Student: The target is a bacterial flavin reductase like domain-containing protein.

Target sequence: MSFKKINVDEIVLNPFKAIGKDWLLISALNRDKVNTMTASWGGIGVIWNKNIVTVYIRPQRYTREFVDASDHFTLTFFEGYKKELGVLGSKSGRDVNKIDEVGFDVEMVDNQPTFKQGKMTFVCKKLYKGKITPEGFIDDKLDNNYYPEKDYHYVYIGEIENAYVNEKD

Starting minibinder sequence: GAKELLEELQAETDVEKRQAIAEELAQALKESDYPDALEIVEEATQFFMNHLNPGHPKNKELSEVLVEAIYKFYNSQ

The two are predicted to dock like this:
């Protein structure tokens, strides 16, 4: 197994499936510690003449501290592993090593964490941190439905510096 | 059953009611052998990840029950 770099132009995925149905891991370093969380929301696009991702992280998530502490974060996409992704999305890494619990193996690409079990990895340079705010809702049902506790997501935009695919010989 | 509870959970916006429905759903999943329970577990997991903030101290017990349900249904395959 090894991750092989590809050009961003070679990325072939449907983001509605890859993110919304297959889910992904958002990962970052804080000093030498890796943390990750499962996400089923996000975006892939273009702004500022850069190929970017958008990730959404509620303030209380442990991973938010890691993304804030790093210049980079990664997205890891999977084919399969729904049990592991479900566990990783349902537990905080604050008190337990949930990566070890699910048997995932951390691998470093560009000195950033990904997982040997992943299908594809984006190494992203953090460009912008914003926040969903109540003033921005044109459809007030979204605010009421998703933020009854007013824990609005931070929005991070990161440039895809490198993309990798996991190929077997 | 568990599917109706999931639908109620997804429609509810009151924090205390949402928490109560989530606890009832998690217990139903723990106790059930529904034919479609794995799909319900996946949908409940996605709801928990996106709405109930895993790792918040108030959600620790619910998180543990949901993780137990995940292992139950995936390991029984």
């Amino acid at each position: 197994m090894s991750f092989k770099k590809i050009n961003v132009d070679e990325i072939v995925l449907n983001p509605f499936k890859a993110i919304g149905k297959d889910w992904l891991l958002i990962s970052a370093l804080n000093r030498d510690k890796v943390n990750t969380m499962t996400a089923s929301w996000g975006g892939i696009g273009v702004i500022w003449n850069k190929n970017i991702v958008t990730v959404y992280i509620r303030p209380q998530r442990y991973t938010r501290e890691f993304v804030d502490a790093s210049d980079h974060f990664t997205l890891t996409f999977f084919e399969g592993y729904k049990k592991e992704l479900g566990v990783l999305g349902s537990k905080s890494g604050r008190d337990v090593n949930k990566i070890d619990e699910v048997g995932f193996d951390v691998e470093m690409v560009d000195n950033q964490p990904t997982f040997k079990q992943g299908k594809m990895t984006f190494v992203c340079k953090k460009l912008y941190k914003g926040k969903i705010t109540p003033e921005g809702f044109i459809d007030d049902k979204l605010d009421n439905n998703y933020y009854p506790e007013k824990d609005y997501h931070y929005v991070y935009i990161g440039e895809i510096e490198n993309a990798y695919v996991n190929e077997k010989d | 059953g568990a599917k109706e509870l999931l639908e109620e959970l997804q429609a509810e916006t009151d924090v205390e009611k949402r928490q109560a429905i989530a606890e009832e759903l998690a217990q139903a999943l723990k106790e059930s052998d529904y034919p479609d329970a794995l799909e319900i577990v996946e949908e409940a997991t996605q709801f928990f990840m996106n709405h109930l903030n895993p790792g918040h101290p108030k959600n620790k017990e619910l998180s543990e029950v949901l993780v137990e349900a995940i292992y139950k249904f995936y390991n029984s395959q």

Tutor: Every structure and outcome here reflects a computed prediction of the interface, not a laboratory measurement.

Student: The first variant is G55→D, at a binder loop glycine that only grazes the target's S92. Can you tell me whether it damages the interface?

Tutor: No, it is predicted to benefit binding. D55 forms salt bridges with the target's R61 and R94, hydrogen-bonds to S92 and the backbone of Y62, and rests against R61, Y62 and S92. A short, negatively charged side chain probably suits this site because two arginines and several hydrogen-bond donors lie within reach. This variant becomes the parent sequence, on which the next swap is made.

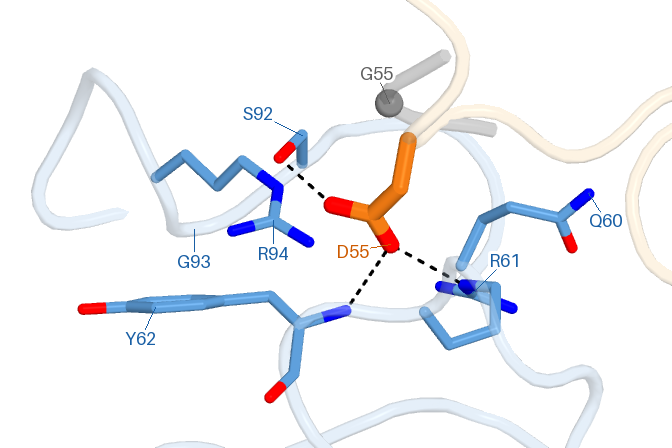
G55→D is shown with the old residue in gray, the new side chain in orange and target residues, including R61, Y62, S92 and R94, in blue. The close-ups each come from a single predicted structure, whose polar contacts are dashed; a bond that most other predictions lack is treated as absent in the text.

Student: The binder's H51, in helix 3, lies against the target's Y146. Up, down or flat: how does H51→N affect binding?

Tutor: Flat, in the prediction. The smaller asparagine only brushes the target's R58, N145 and Y146, and the binder's N53 loses its hydrogen bond to the target's Q60. The histidine's packing seems to contribute little. The parent sequence keeps H51.

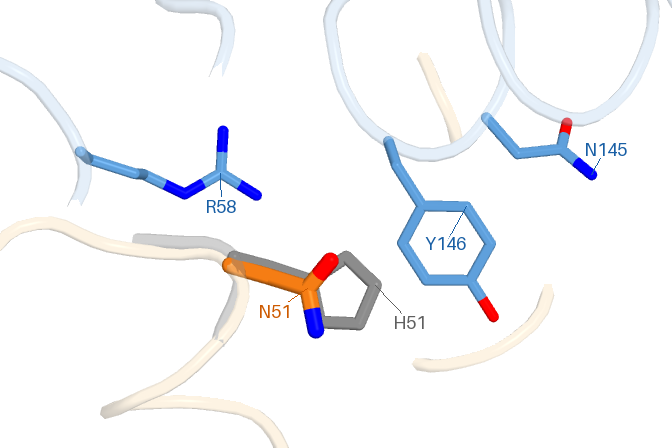
H51→N is shown beside the target's R58, N145 and Y146.

Student: In the same helix, M49 nestles against the target's W23, T38 and G89. What does M49→Q do to affinity?

Tutor: It lowers the predicted affinity. Glutamine still reaches T38 and G89 but loses W23. Although similar in length to methionine, it ends in a polar amide, which is probably a poorer partner for the tryptophan ring. M49 stays.

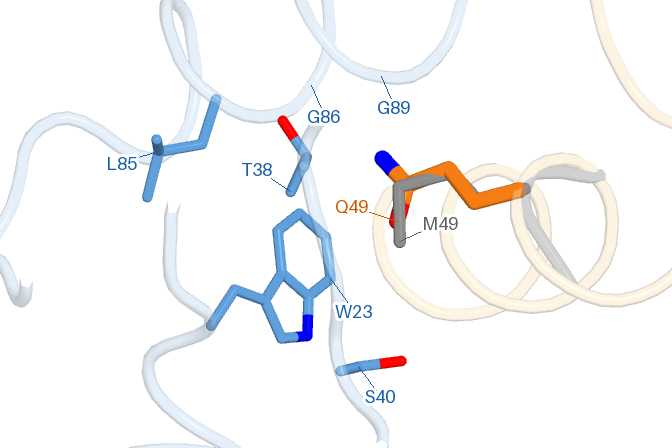
M49→Q is shown among target residues including W23, T38 and G89.

Student: The binder's D55 pairs with the target's R61 and R94 and hydrogen-bonds to Y62 and S92. What is the net effect of D55→Y?

Tutor: A net loss in modelled binding. Tyrosine lies against the target's Q60, R61, S92 and R94 and hydrogen-bonds to S92 and the backbones of Q60 and Y62, but both salt bridges disappear. The binder's nearby N53 and P54 also lose contacts. The likely lesson is that a bulky neutral ring cannot replace the charge, so the parent sequence keeps D55.

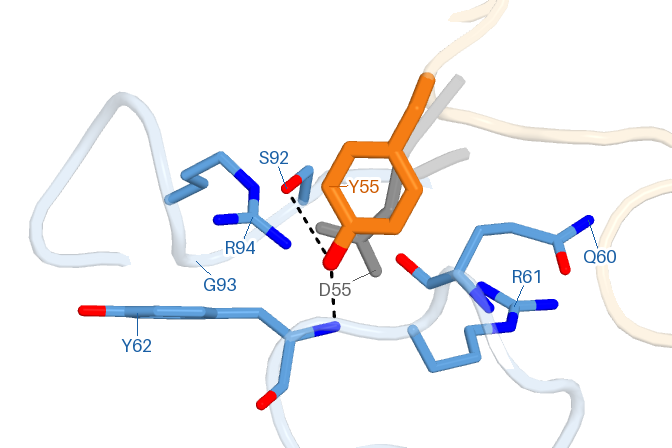
D55→Y is shown with target residues including Q60, R61, Y62, S92 and R94.

Student: Back to the binder's H51, next to the target's Y146. Does H51→V damage the interface?

Tutor: No, binding is expected to hold. Valine also leans on Y146, so a small nonpolar side chain can apparently stand in for the ring. The binder's Q46 and M49 pick up contacts while its D55 stops packing against the target's Y62, with no clear change overall. The swap is not carried forward.

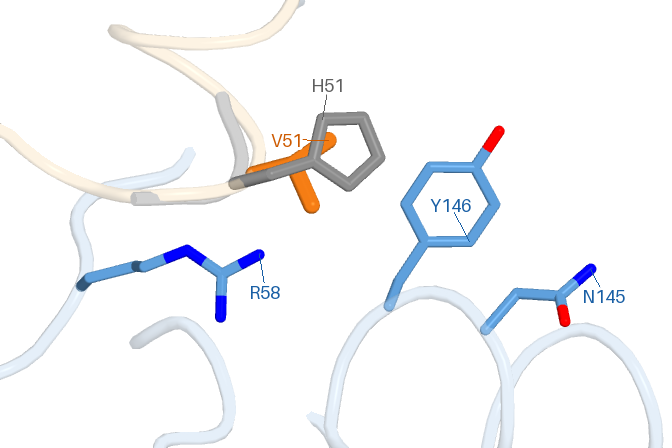
H51→V is shown near the target's R58, N145 and Y146.

Student: M49→N replaces the binder methionine that touches the target's W23, T38 and G89. Is binding up, down or flat?

Tutor: Down, by prediction. Asparagine keeps G89 and hydrogen-bonds to the target's R61 and the backbone of T38, yet it loses W23, just as glutamine does. Together the two variants suggest that nonpolar contact with this tryptophan is worth more than added hydrogen bonds, perhaps because an amide must give up bonds to water to make them. M49 stays.

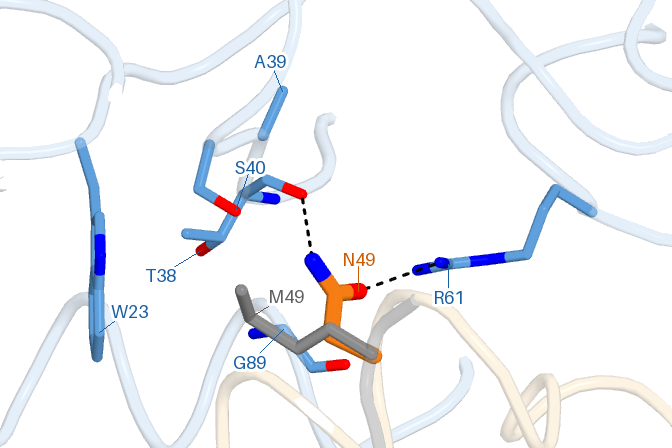
M49→N is shown with target residues including W23, T38, R61 and G89.

Student: Q19, in the binder's helix 2, has no lasting contact with the target. Tell me what Q19→R does to affinity.

Tutor: It raises the predicted affinity by a large margin. R19 forms a salt bridge with E149 in a target loop, and the binder's H56 now touches and hydrogen-bonds to that same glutamate. The binder's D55 also gains contact with the target's Q60. In exchange, the binder's K58 loses its salt bridge to E149, and its Q46 loses a hydrogen bond to the target's S40. Arginine's reach and positive charge probably help anchor helix 2 to the loop. R19 joins D55 in the parent sequence.

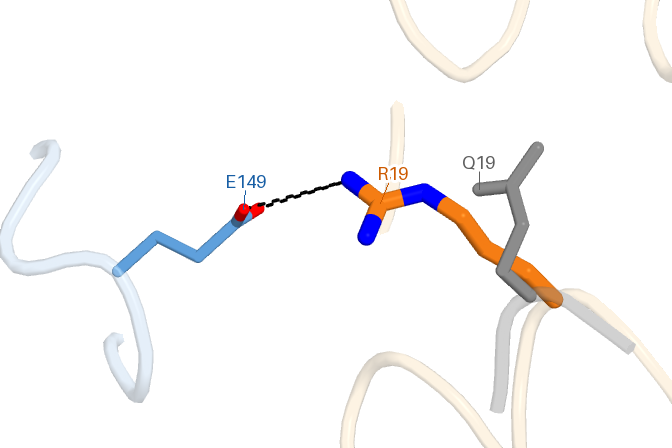
Q19→R is shown with the target's E149.

Student: F73, in the binder's helix 4, makes no consistent target contact. What is the net effect of F73→V?

Tutor: A net gain in computed binding. Valine makes no consistent target contact either, and the only addition is the binder's I70 settling against the target's V87. The smaller side chain might let helix 4 sit differently, but the contacts don't really explain the gain. V73 enters the parent sequence.

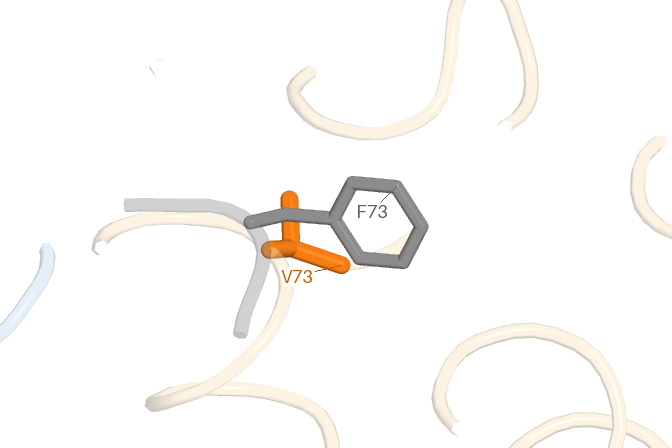
F73→V is shown on the binder, with no target residue close enough to draw.

Student: In this parent sequence, H51 touches both N145 and Y146 of the target. Would H51→Y harm the interface?

Tutor: No, predicted binding holds. The new tyrosine rests on Y146 and hydrogen-bonds to it, but no longer packs against N145. That may be an even trade, or the position may simply matter little. H51 remains.

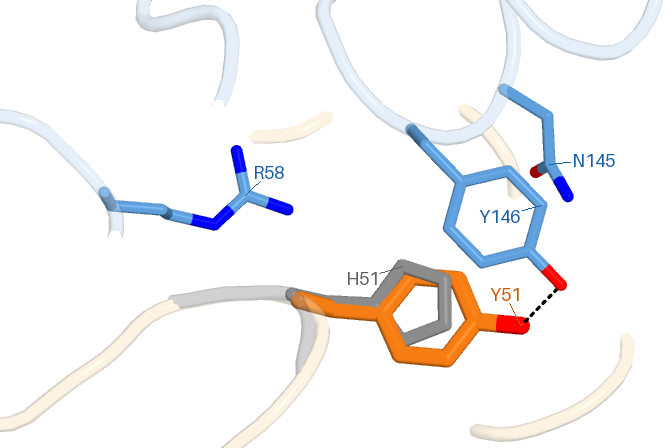
H51→Y is shown alongside the target's R58, N145 and Y146.

Student: Its neighbor N50 hydrogen-bonds to the target's S40, lies against W41 and makes a backbone hydrogen bond to R58. Up, down or flat for N50→H?

Tutor: Flat, as modelled. Histidine preserves all those interactions and adds a hydrogen bond to W41, while the binder's Q46 loses its packing against S40. Either polar side chain seems able to do the job, and the parent sequence keeps N50.

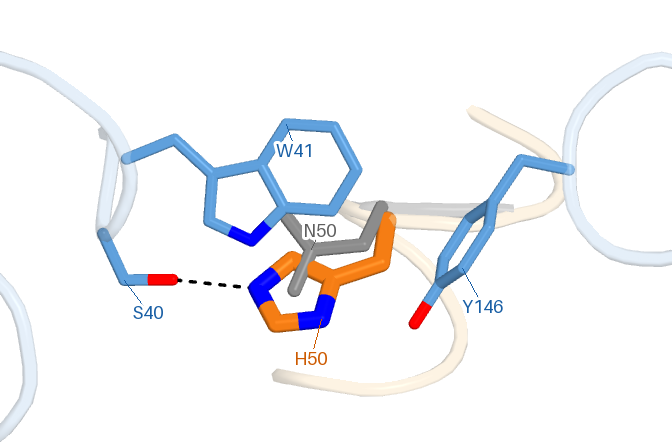
N50→H is shown with the target's S40, W41 and Y146.

Student: What does H51→N do to affinity now that the binder carries R19 and V73, and the histidine meets the target's N145 and Y146?

Tutor: It leaves the predicted affinity about unchanged. Here asparagine does pack against Y146. The binder's Q46 trades its hydrogen bond with the target's W23 for bonds to S40 and the backbone of G20. With histidine, asparagine, valine and tyrosine all faring alike, position 51 looks tolerant. The parent sequence stays as it is.

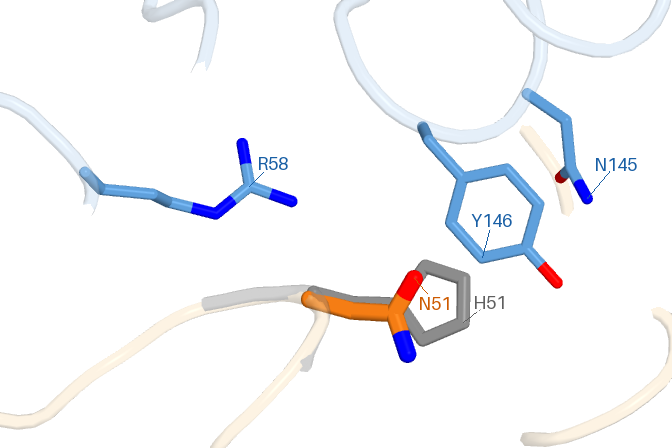
H51→N is shown with R58, N145 and Y146 of the target.

Student: Y71, in the binder's helix 4, sits against the target's V87 and hydrogen-bonds to E101. What is the net effect of Y71→E?

Tutor: No net effect is predicted. Glutamate only skims the target's K83 and V87, the bond to E101 is gone, and the binder's I70 loses contact with V87. Those interactions are apparently dispensable here, though the contacts alone don't say why. Y71 is retained.

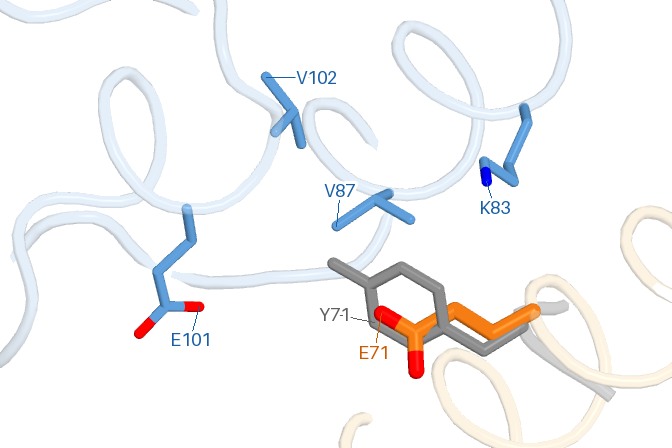
Y71→E is shown near the target's K83, V87, E101 and V102.

Student: The binder's R19 forms a salt bridge with the target's E149. Can you tell me whether R19→N damages the interface?

Tutor: Yes, binding is expected to suffer. Asparagine finds no stable partner on the target, the binder's H56 lets go of E149, and its I70 loses the target's V87. Like the original glutamine, asparagine is neutral and shorter than arginine, which supports the idea that this position needs reach and positive charge. R19 stays.

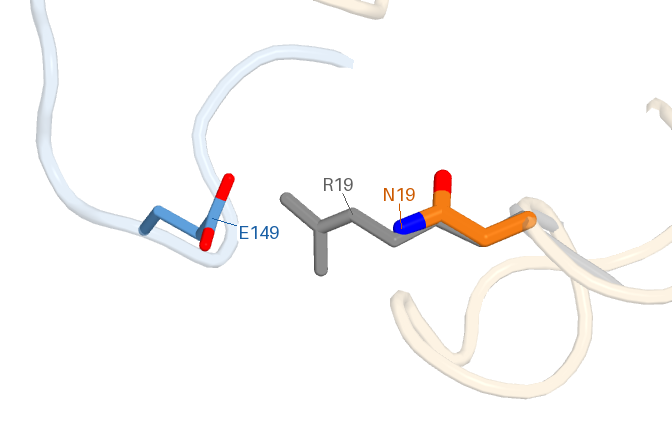
R19→N is shown with the target's E149.

Student: E42, in the binder's helix 3, forms a salt bridge with the target's K82. Does E42→T send binding up, send it down or leave it flat?

Tutor: Flat, according to the prediction. Threonine gives up the salt bridge and touches the target's W23 instead. The new packing may compensate, or this charge pair may be worth little to begin with. The parent sequence keeps E42.

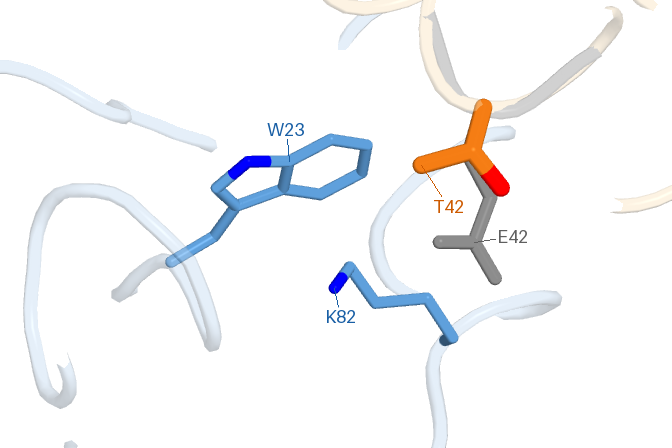
E42→T is shown with the target's W23 and K82.

Student: Further along that helix, F48 rests on the target's S90. What does F48→Y do to affinity?

Tutor: It leaves the computed affinity much the same. Tyrosine rests on S90 too, and the binder's N50 gains a hydrogen bond to the target's W41. The shared aromatic ring presumably supplies the contact, with the hydroxyl adding little. F48 remains.

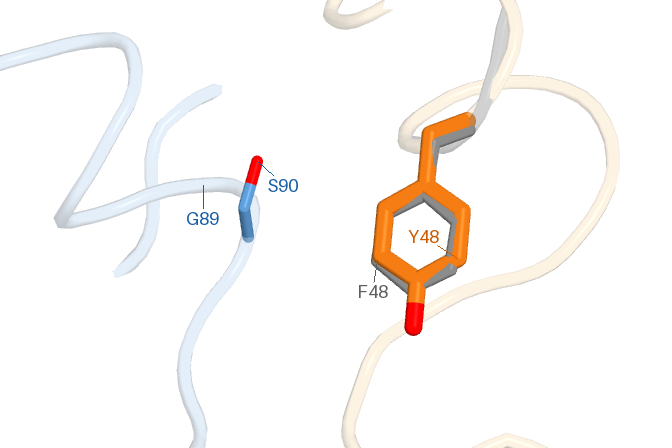
F48→Y is shown beside the target's G89 and S90.

Student: K3, in the binder's helix 1, has no persistent contact with the target. What is the net effect of K3→R?

Tutor: No net effect on predicted binding. Arginine doesn't engage the target either, and keeping the same charge away from the interface probably changes little. K3 stays.

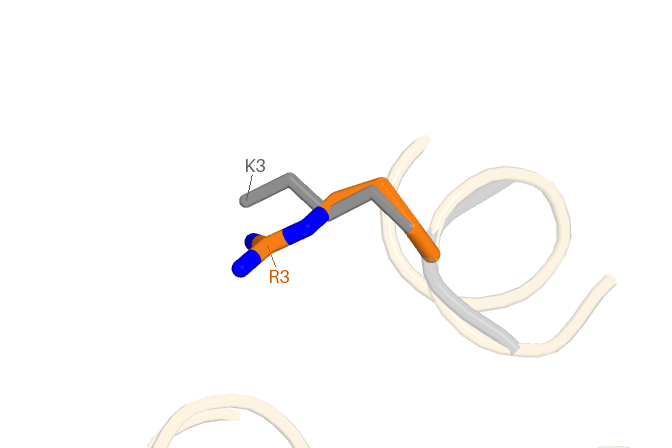
K3→R is shown on the binder, with no target residue near enough to appear.

Student: Which variant ranks best overall?

Tutor: The one carrying G55→D, Q19→R and F73→V. It ranks far above the starting sequence, and its interface is predicted with confidence.

Final sequence: GAKELLEELQAETDVEKRRAIAEELAQALKESDYPDALEIVEEATQFFMNHLNPDHPKNKELSEVLVEAIYKVYNSQ

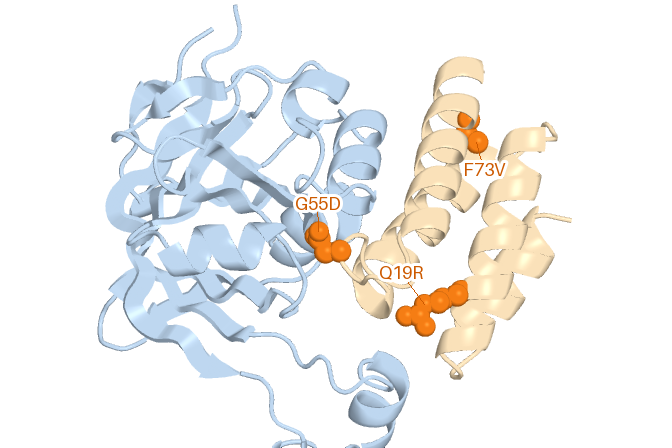
The whole final complex is shown with the target in pale blue, the binder in pale orange and the side chains that differ from the start as orange spheres.

Student: So what does this target want from a binder?

Tutor: The predictions favor complementary charges at two sites and nonpolar packing at a third. Binder position 19 does best with a long, positive arginine that reaches the target's E149. Position 55 does best with a compact, negative aspartate beside the target's R61 and R94. At position 49, methionine supplies the packing against the target's W23. Valine is also favored over phenylalanine at binder position 73, for reasons that remain unclear.

Binder positions 3, 42, 48, 50, 51 and 71 accept the individual swaps tried without clear gain or loss. What the predictions disfavor is a neutral amide at 19, a polar amide at 49, and glycine or tyrosine in place of the aspartate at 55.